Nanobody design against a colicin/pyocin immunity protein

The target is a colicin immunity protein/pyocin immunity protein from Betaproteobacteria.

Target sequence: MNYLTYEAYLDEVTTLLTELYDLDDDAAIKLVMDAQEAEYFSPHDDHEEMRTLERAKEDAVALYQAKQNRNQTQHKQQLRVKGKKRT

Starting nanobody, numbered sequentially along the chain: DVQLQASGGGSVQAGGSLRLSCVASQNISDFYILGWYRQVPGSQRERVALIFDDEPFYAGSVEGRFTISRDNAKNSIYLQMNNLKPEDSAVYYCRARRDNAYWGQGTQVTVSS

The predicted pose of the binder on its target:
Amino acid sequence: MNYLTYEAYLDEVTTLLTELYDLDDDAAIKLVMDAQEAEYFSPHDDHEEMRTLERAKEDAVALYQAKQNRNQTQHKQQLRVKGKKRT
Amino acid sequence: DVQLQASGGGSVQAGGSLRLSCVASQNISDFYILGWYRQVPGSQRERVALIFDDEPFYAGSVEGRFTISRDNAKNSIYLQMNNLKPEDSAVYYCRARRDNAYWGQGTQVTVSS
Repeated sequence: MNYLTYEAYLDEVTTLLTELYDLDDDAAIKLVMDAQEAEYFSPHDDHEEMRTLERAKEDAVALYQAKQNRNQTQHKQQLRVKGKKRT
Repeated sequence: DVQLQASGGGSVQAGGSLRLSCVASQNISDFYILGWYRQVPGSQRERVALIFDDEPFYAGSVEGRFTISRDNAKNSIYLQMNNLKPEDSAVYYCRARRDNAYWGQGTQVTVSS
């Protein structure tokens, strides 16, 4: 059985982010590194069977969606402070 | 090795449509990412549309106008391009990736205003 190494897995997630979305290399690397620092990939490091191409797609999609959700929440909070006060 | 052959380019007026085809020498169901890129002379090749499994991903400049699809039985990938604009003029390349990426030869698309 040929599972990706941990490093190759993170590289694949990074590559998929640049391929599937309009992220440059630096933005994709930052997103993956931030997730690693947040312990997102600790189960993948511990369990080689999690390091598959199918799961790498799932992680790329999930990390991108989480990034978009953070941007959306931040935008809505700014609207609530500035524009949603109905006096 | 995988051979990819793109076709279907040509000249059209703005607002027109073209359908690009790319035929693979191997079973395309074995690839994780299938897609189209384009390049204007002097510029970097840019992503246009991809399929990962059956989920499409589009560049913002073409979303709503272009549709990517595949036909596994014919080992073919398609790009339906509608409401074409002069800025869509480029050489279009198909790409297939599993562990490695393979590129087709380009097909020229020219959109006149």

Every structure and outcome here is a computed prediction, with no laboratory measurement behind it.

1. If the binder undergoes R97K in CDR3, its complex with the target is predicted to form less readily. Lysine keeps the positive charge but gives up arginine's broad guanidinium group. Neither version settles into a reliable position on the target, so no particular contact can be blamed. The starting design remains the parent sequence.

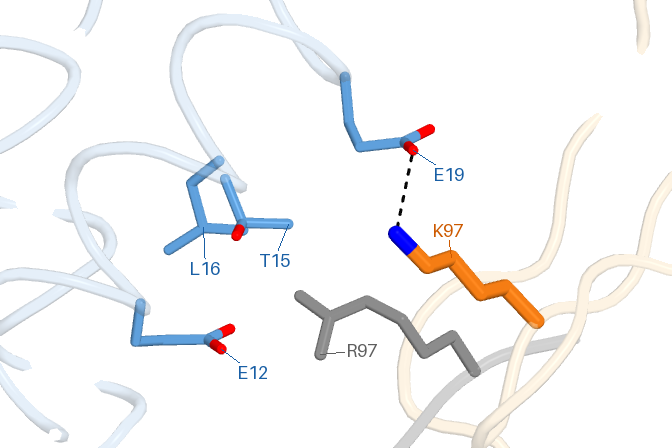
R97K near target E12, T15, L16 and E19, with the old side chain in gray, the new one in orange and target residues in blue. Only one of the repeated predictions is pictured each time, with dashes for its possible hydrogen bonds; the discussion ignores those that don't recur across predictions.

2. D99E, also in CDR3, yields a predicted binder equivalent to the parent sequence. The swap lengthens an acidic side chain by one methylene. The aspartate has no dependable pose to be read from, and the glutamate makes no lasting contact with the target, so the extra reach seems to buy nothing. D99 stays.

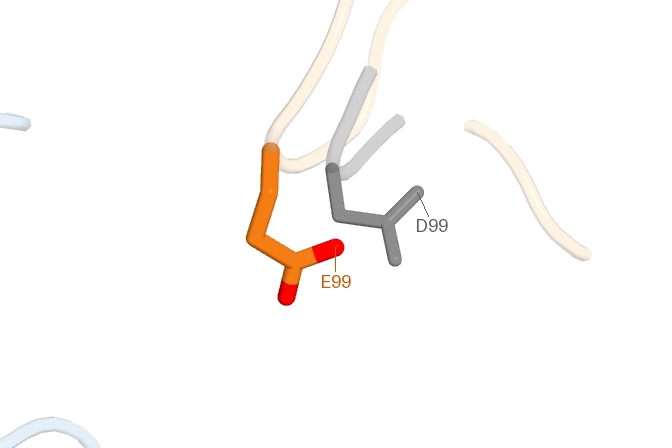
D99E, with no target residue close enough to be drawn.

3. With R97N, predicted target engagement is reduced. Asparagine is shorter than arginine and uncharged, but the placement of the binder is uncertain before and after, so contacts cannot explain the loss. Arginine has now outperformed both a charged and a neutral replacement, and it is retained.

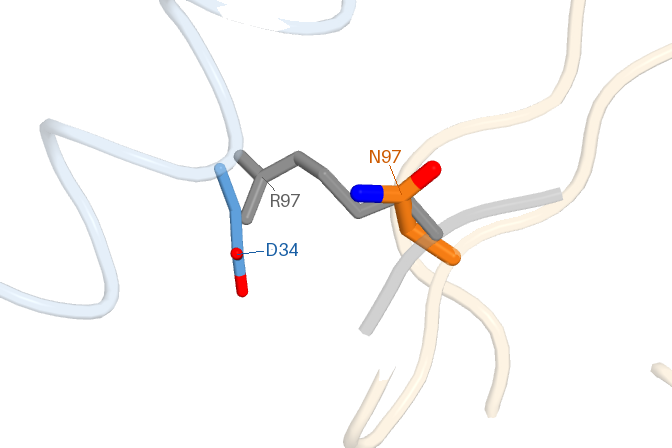
R97N near target D34, with the old binder laid onto the new pose.

4. F52S in CDR2 is strongly stabilizing for the modelled complex. Where the phenylalanine version has no well-defined pose, this one docks, with S52 lying against target K57 and forming a backbone hydrogen bond with it. A plausible reading is that the ring obstructs a close approach to the helix carrying K57, while a small side chain allows it. The F52S design becomes the parent sequence.

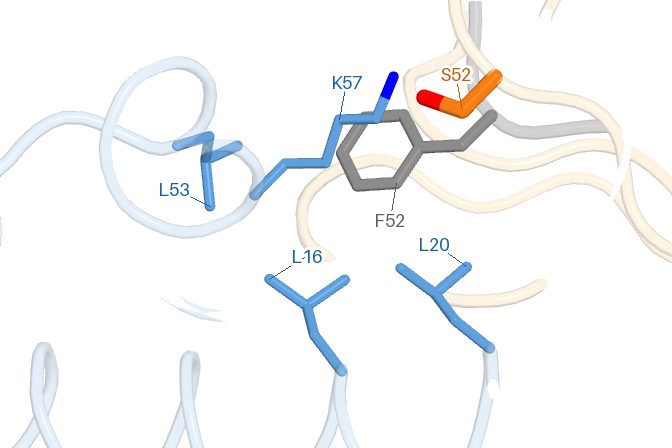
F52S with target L16, L20, L53 and K57.

5. F57M in CDR2 is predicted to strongly disfavor complex formation. The binder's F57 rests against target L20, Y21, K57 and V61, a largely nonpolar patch where a helix runs into a loop. With methionine, the binder no longer has a convincing placement. Being hydrophobic is apparently not enough here, and the patch probably needs the flat, rigid face of a ring. F57 is kept.

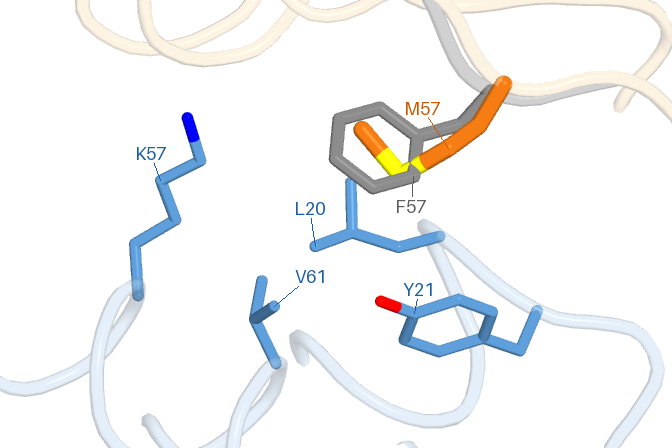
F57M with target L20, Y21, K57 and V61, the variant laid onto the earlier design's pose.

6. If the binder undergoes Y58D in CDR2, the complex is expected to form far less readily. Y58 has no persistent contact with the target, yet the aspartate version loses the defined pose, so direct contacts do not account for the result. The tyrosine may support the stretch of chain that presents its neighbor F57. The swap is dropped.

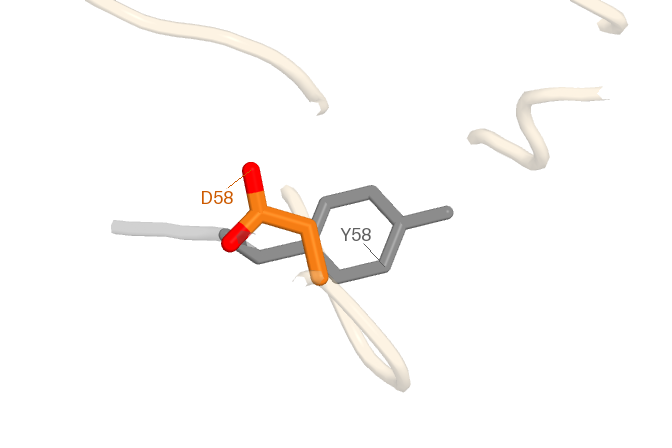
Y58D, with no target residue near enough to appear.

7. S52D yields a much looser predicted binder. The aspartate still lies against target K57 and gains a salt bridge to it, but the serine's backbone hydrogen bond is gone, as is the salt bridge between binder R98 and target E54. Taken with the phenylalanine result, this suggests that position 52 needs a small, neutral residue that fits closely, and that a charge pair is no substitute. S52 stays.

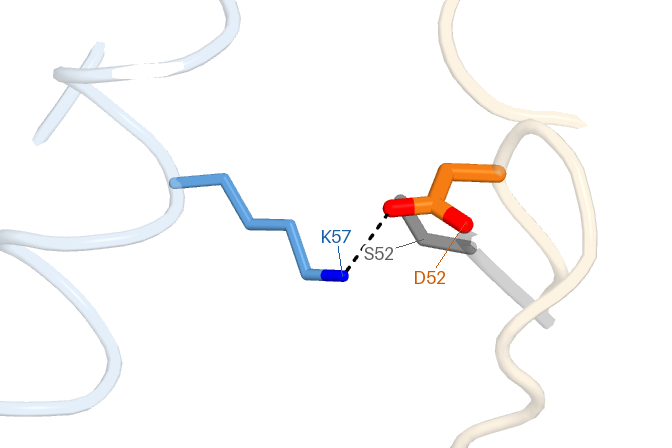
S52D beside target K57.

8. With Y32T in CDR1, predicted engagement falls. The tyrosine lies across target L16, L53 and K57 and hydrogen bonds to the backbone of the latter two, whereas threonine only grazes E12, L16 and L53. Binder I33 picks up target L20, but binder R47 loses its packing against E19 and its hydrogen bond to the Y21 backbone, and G60 loses its backbone hydrogen bond to target D22. Threonine is probably too short and polar to cover the two leucines. The parent sequence is unchanged.

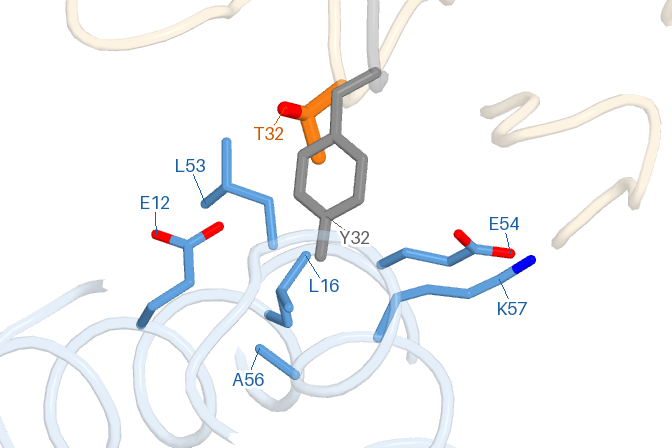
Y32T with target E12, L16, L53, E54, A56 and K57.

9. A59P in CDR2 is destabilizing for predicted binding. Alanine and proline both just brush target D22, so the differences lie elsewhere. Binder L50 gains contact with target L20, while the backbone hydrogen bond from G60 to target D22 and the salt bridge from R98 to target E54 disappear. Proline restricts the backbone and may hold the adjacent G60 out of position. A59 is retained.

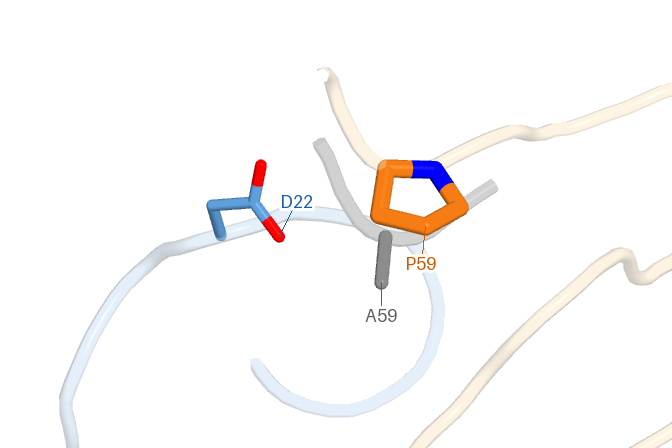
A59P beside target D22.

10. R97H is expected to disfavor complex formation heavily. In the docked parent sequence, R97 forms salt bridges with target E12 and E19, two glutamates on the same face of one helix. Histidine is shorter and mostly neutral, and with it the pose becomes unreliable. Since lysine and asparagine also fall short, albeit in the starting design, the likely requirement is arginine's combination of reach, charge and several hydrogen bond donors. R97 stays.

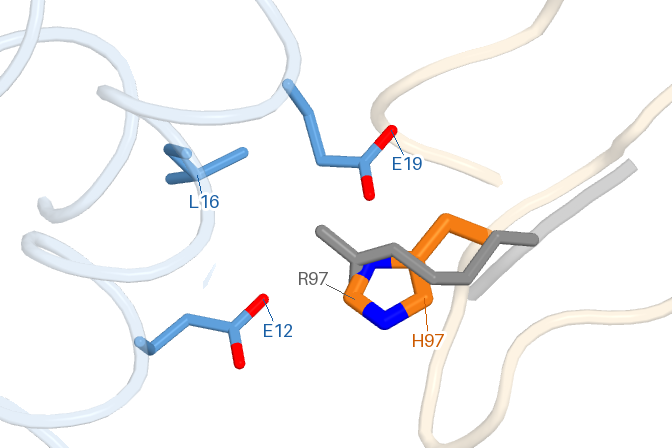
R97H with target E12, L16 and E19.

11. If the binder undergoes R98S in CDR3, the complex is predicted to form about as readily as before. R98 leans on target L53 and pairs with E54, and serine keeps neither interaction. That pairing therefore looks dispensable, perhaps because solvent competes for it, and its loss is unlikely to explain the S52D and A59P results by itself. With nothing gained, R98 is kept.

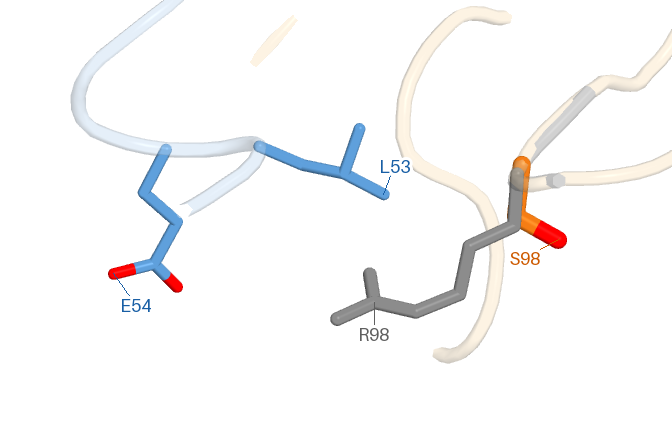
R98S with target L53 and E54.

12. Y32L yields a tighter predicted binder. Leucine keeps the contact with target L53 but gives up the tyrosine's other packing and its hydrogen bonds to the target backbone, and binder R47 no longer rests on target E19. A tally of contacts would not anticipate the gain. Leucine may simply fit this nonpolar spot more comfortably, offering more hydrophobic surface than threonine with less bulk than tyrosine. Y32L joins F52S in the parent sequence.

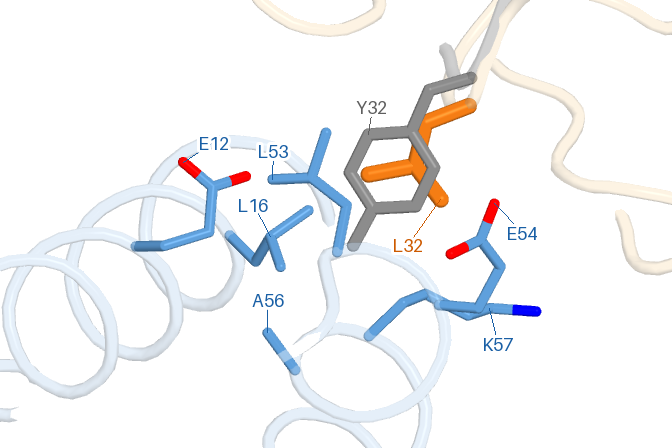
Y32L with target E12, L16, L53, E54, A56 and K57.

13. With L32W, predicted engagement drops sharply. Tryptophan reaches more of the target than leucine does, touching L53, E54 and K57 and hydrogen bonding to E12, and binder R47 returns to target E19. However, binder F57 loses target V61, and R98 loses its salt bridge to E54. The large indole probably wedges the binder out of its preferred seating, which fits a preference for a medium-sized side chain here. L32 stays.

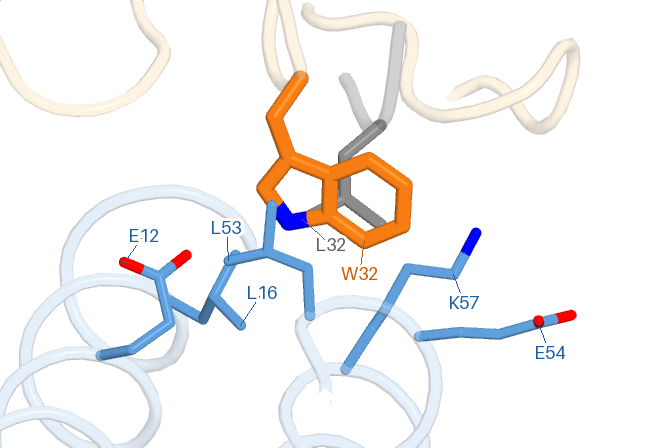
L32W with target E12, L16, L53, E54 and K57.

14. L50V in CDR2 is stabilizing for the modelled complex. The leucine lies against target E19, whereas the shorter valine meets L20, and binder R47 regains its packing against E19. The likely benefit is better matching, with a nonpolar side chain now facing a leucine and more room for arginine beside the glutamate. L50V is carried into the parent sequence.

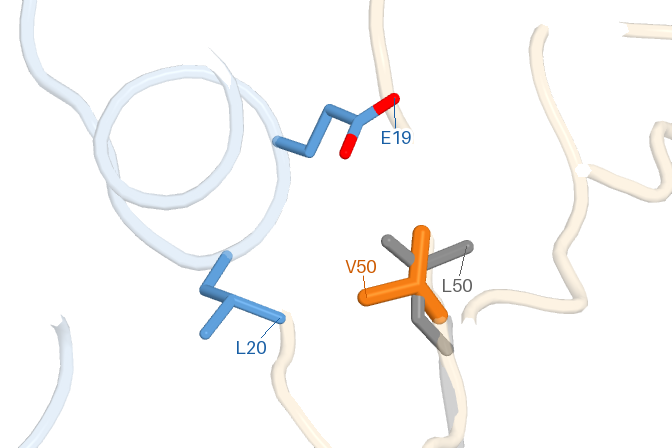
L50V with target E19 and L20.

15. I28L in CDR1 likely leaves complex formation unaffected, according to the prediction. Neither residue holds a contact with the target, and the swap only moves a branch in a side chain of the same size, so little change is unsurprising. I28 is retained.

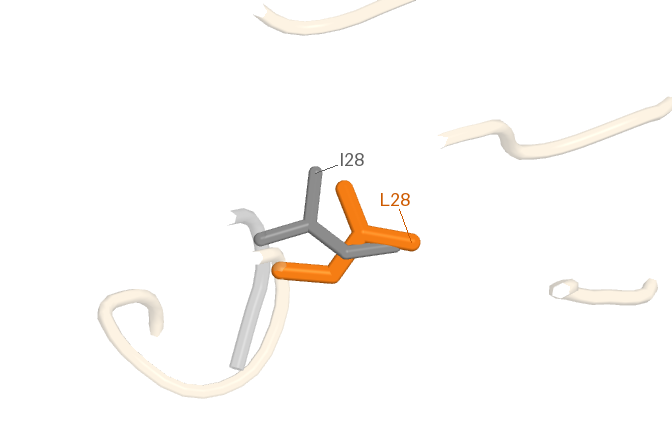
I28L, with no target residue within drawing distance.

16. If the binder undergoes F57Y, the complex is expected to form about as readily as with the parent sequence. Tyrosine keeps the contacts with target L20 and Y21 but loses those with K57 and V61, while binder D53 gains a salt bridge to target K57. These changes may offset each other. Set beside the methionine result, this points to the aromatic ring as the feature that matters. F57 stays.

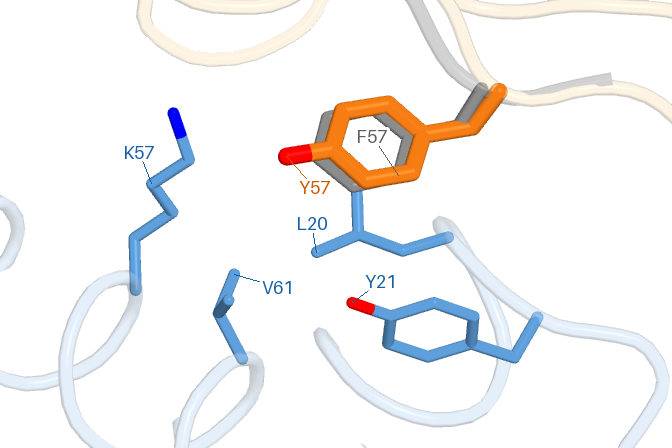
F57Y with target L20, Y21, K57 and V61.

The best design is Y32L/L50V/F52S. It is predicted to bind far better than the starting nanobody and has a confidently modelled interface.

Final sequence: DVQLQASGGGSVQAGGSLRLSCVASQNISDFLILGWYRQVPGSQRERVAVISDDEPFYAGSVEGRFTISRDNAKNSIYLQMNNLKPEDSAVYYCRARRDNAYWGQGTQVTVSS

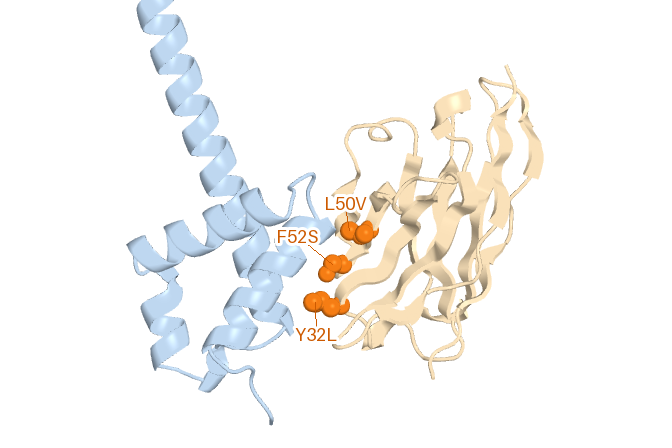
The whole final complex, with the target in pale blue, the binder in pale orange and the side chains that differ from the start as orange spheres.

Against this target, the predictions favor a closely fitted hydrophobic center. In the final model, binder L32 covers target L16 and L53, I33 meets L16, V50 meets L20, and F57 spans L20, Y21, K57 and V61. The preferred residues are a medium aliphatic one at binder position 32, a compact one at 50 and an aromatic one at 57. Position 52 does best with serine, small and neutral enough to sit against target K57 and make the backbone hydrogen bond.

Around that center, the target's acidic residues are met by arginines. Binder R97 bridges target E12 and E19, and no replacement tried matches it. R95 also pairs with E19, while framework R47 pairs with D22 and hydrogen bonds to the backbone of E19, L20 and Y21. Binder G60 adds a backbone hydrogen bond to target D22, and E55 pairs with target K57. These last four binder residues are never swapped, so their importance is inferred from the model alone. Binder positions 28, 98 and 99 tolerate the one swap tried at each.

The predictions argue against phenylalanine or aspartate at binder position 52, threonine or tryptophan at 32, methionine at 57, aspartate at 58, proline at 59 and giving up arginine at 97. They also caution against choosing a side chain just for its extra contacts, since a new salt bridge at 52 and broader packing at 32 both come with much weaker predicted binding.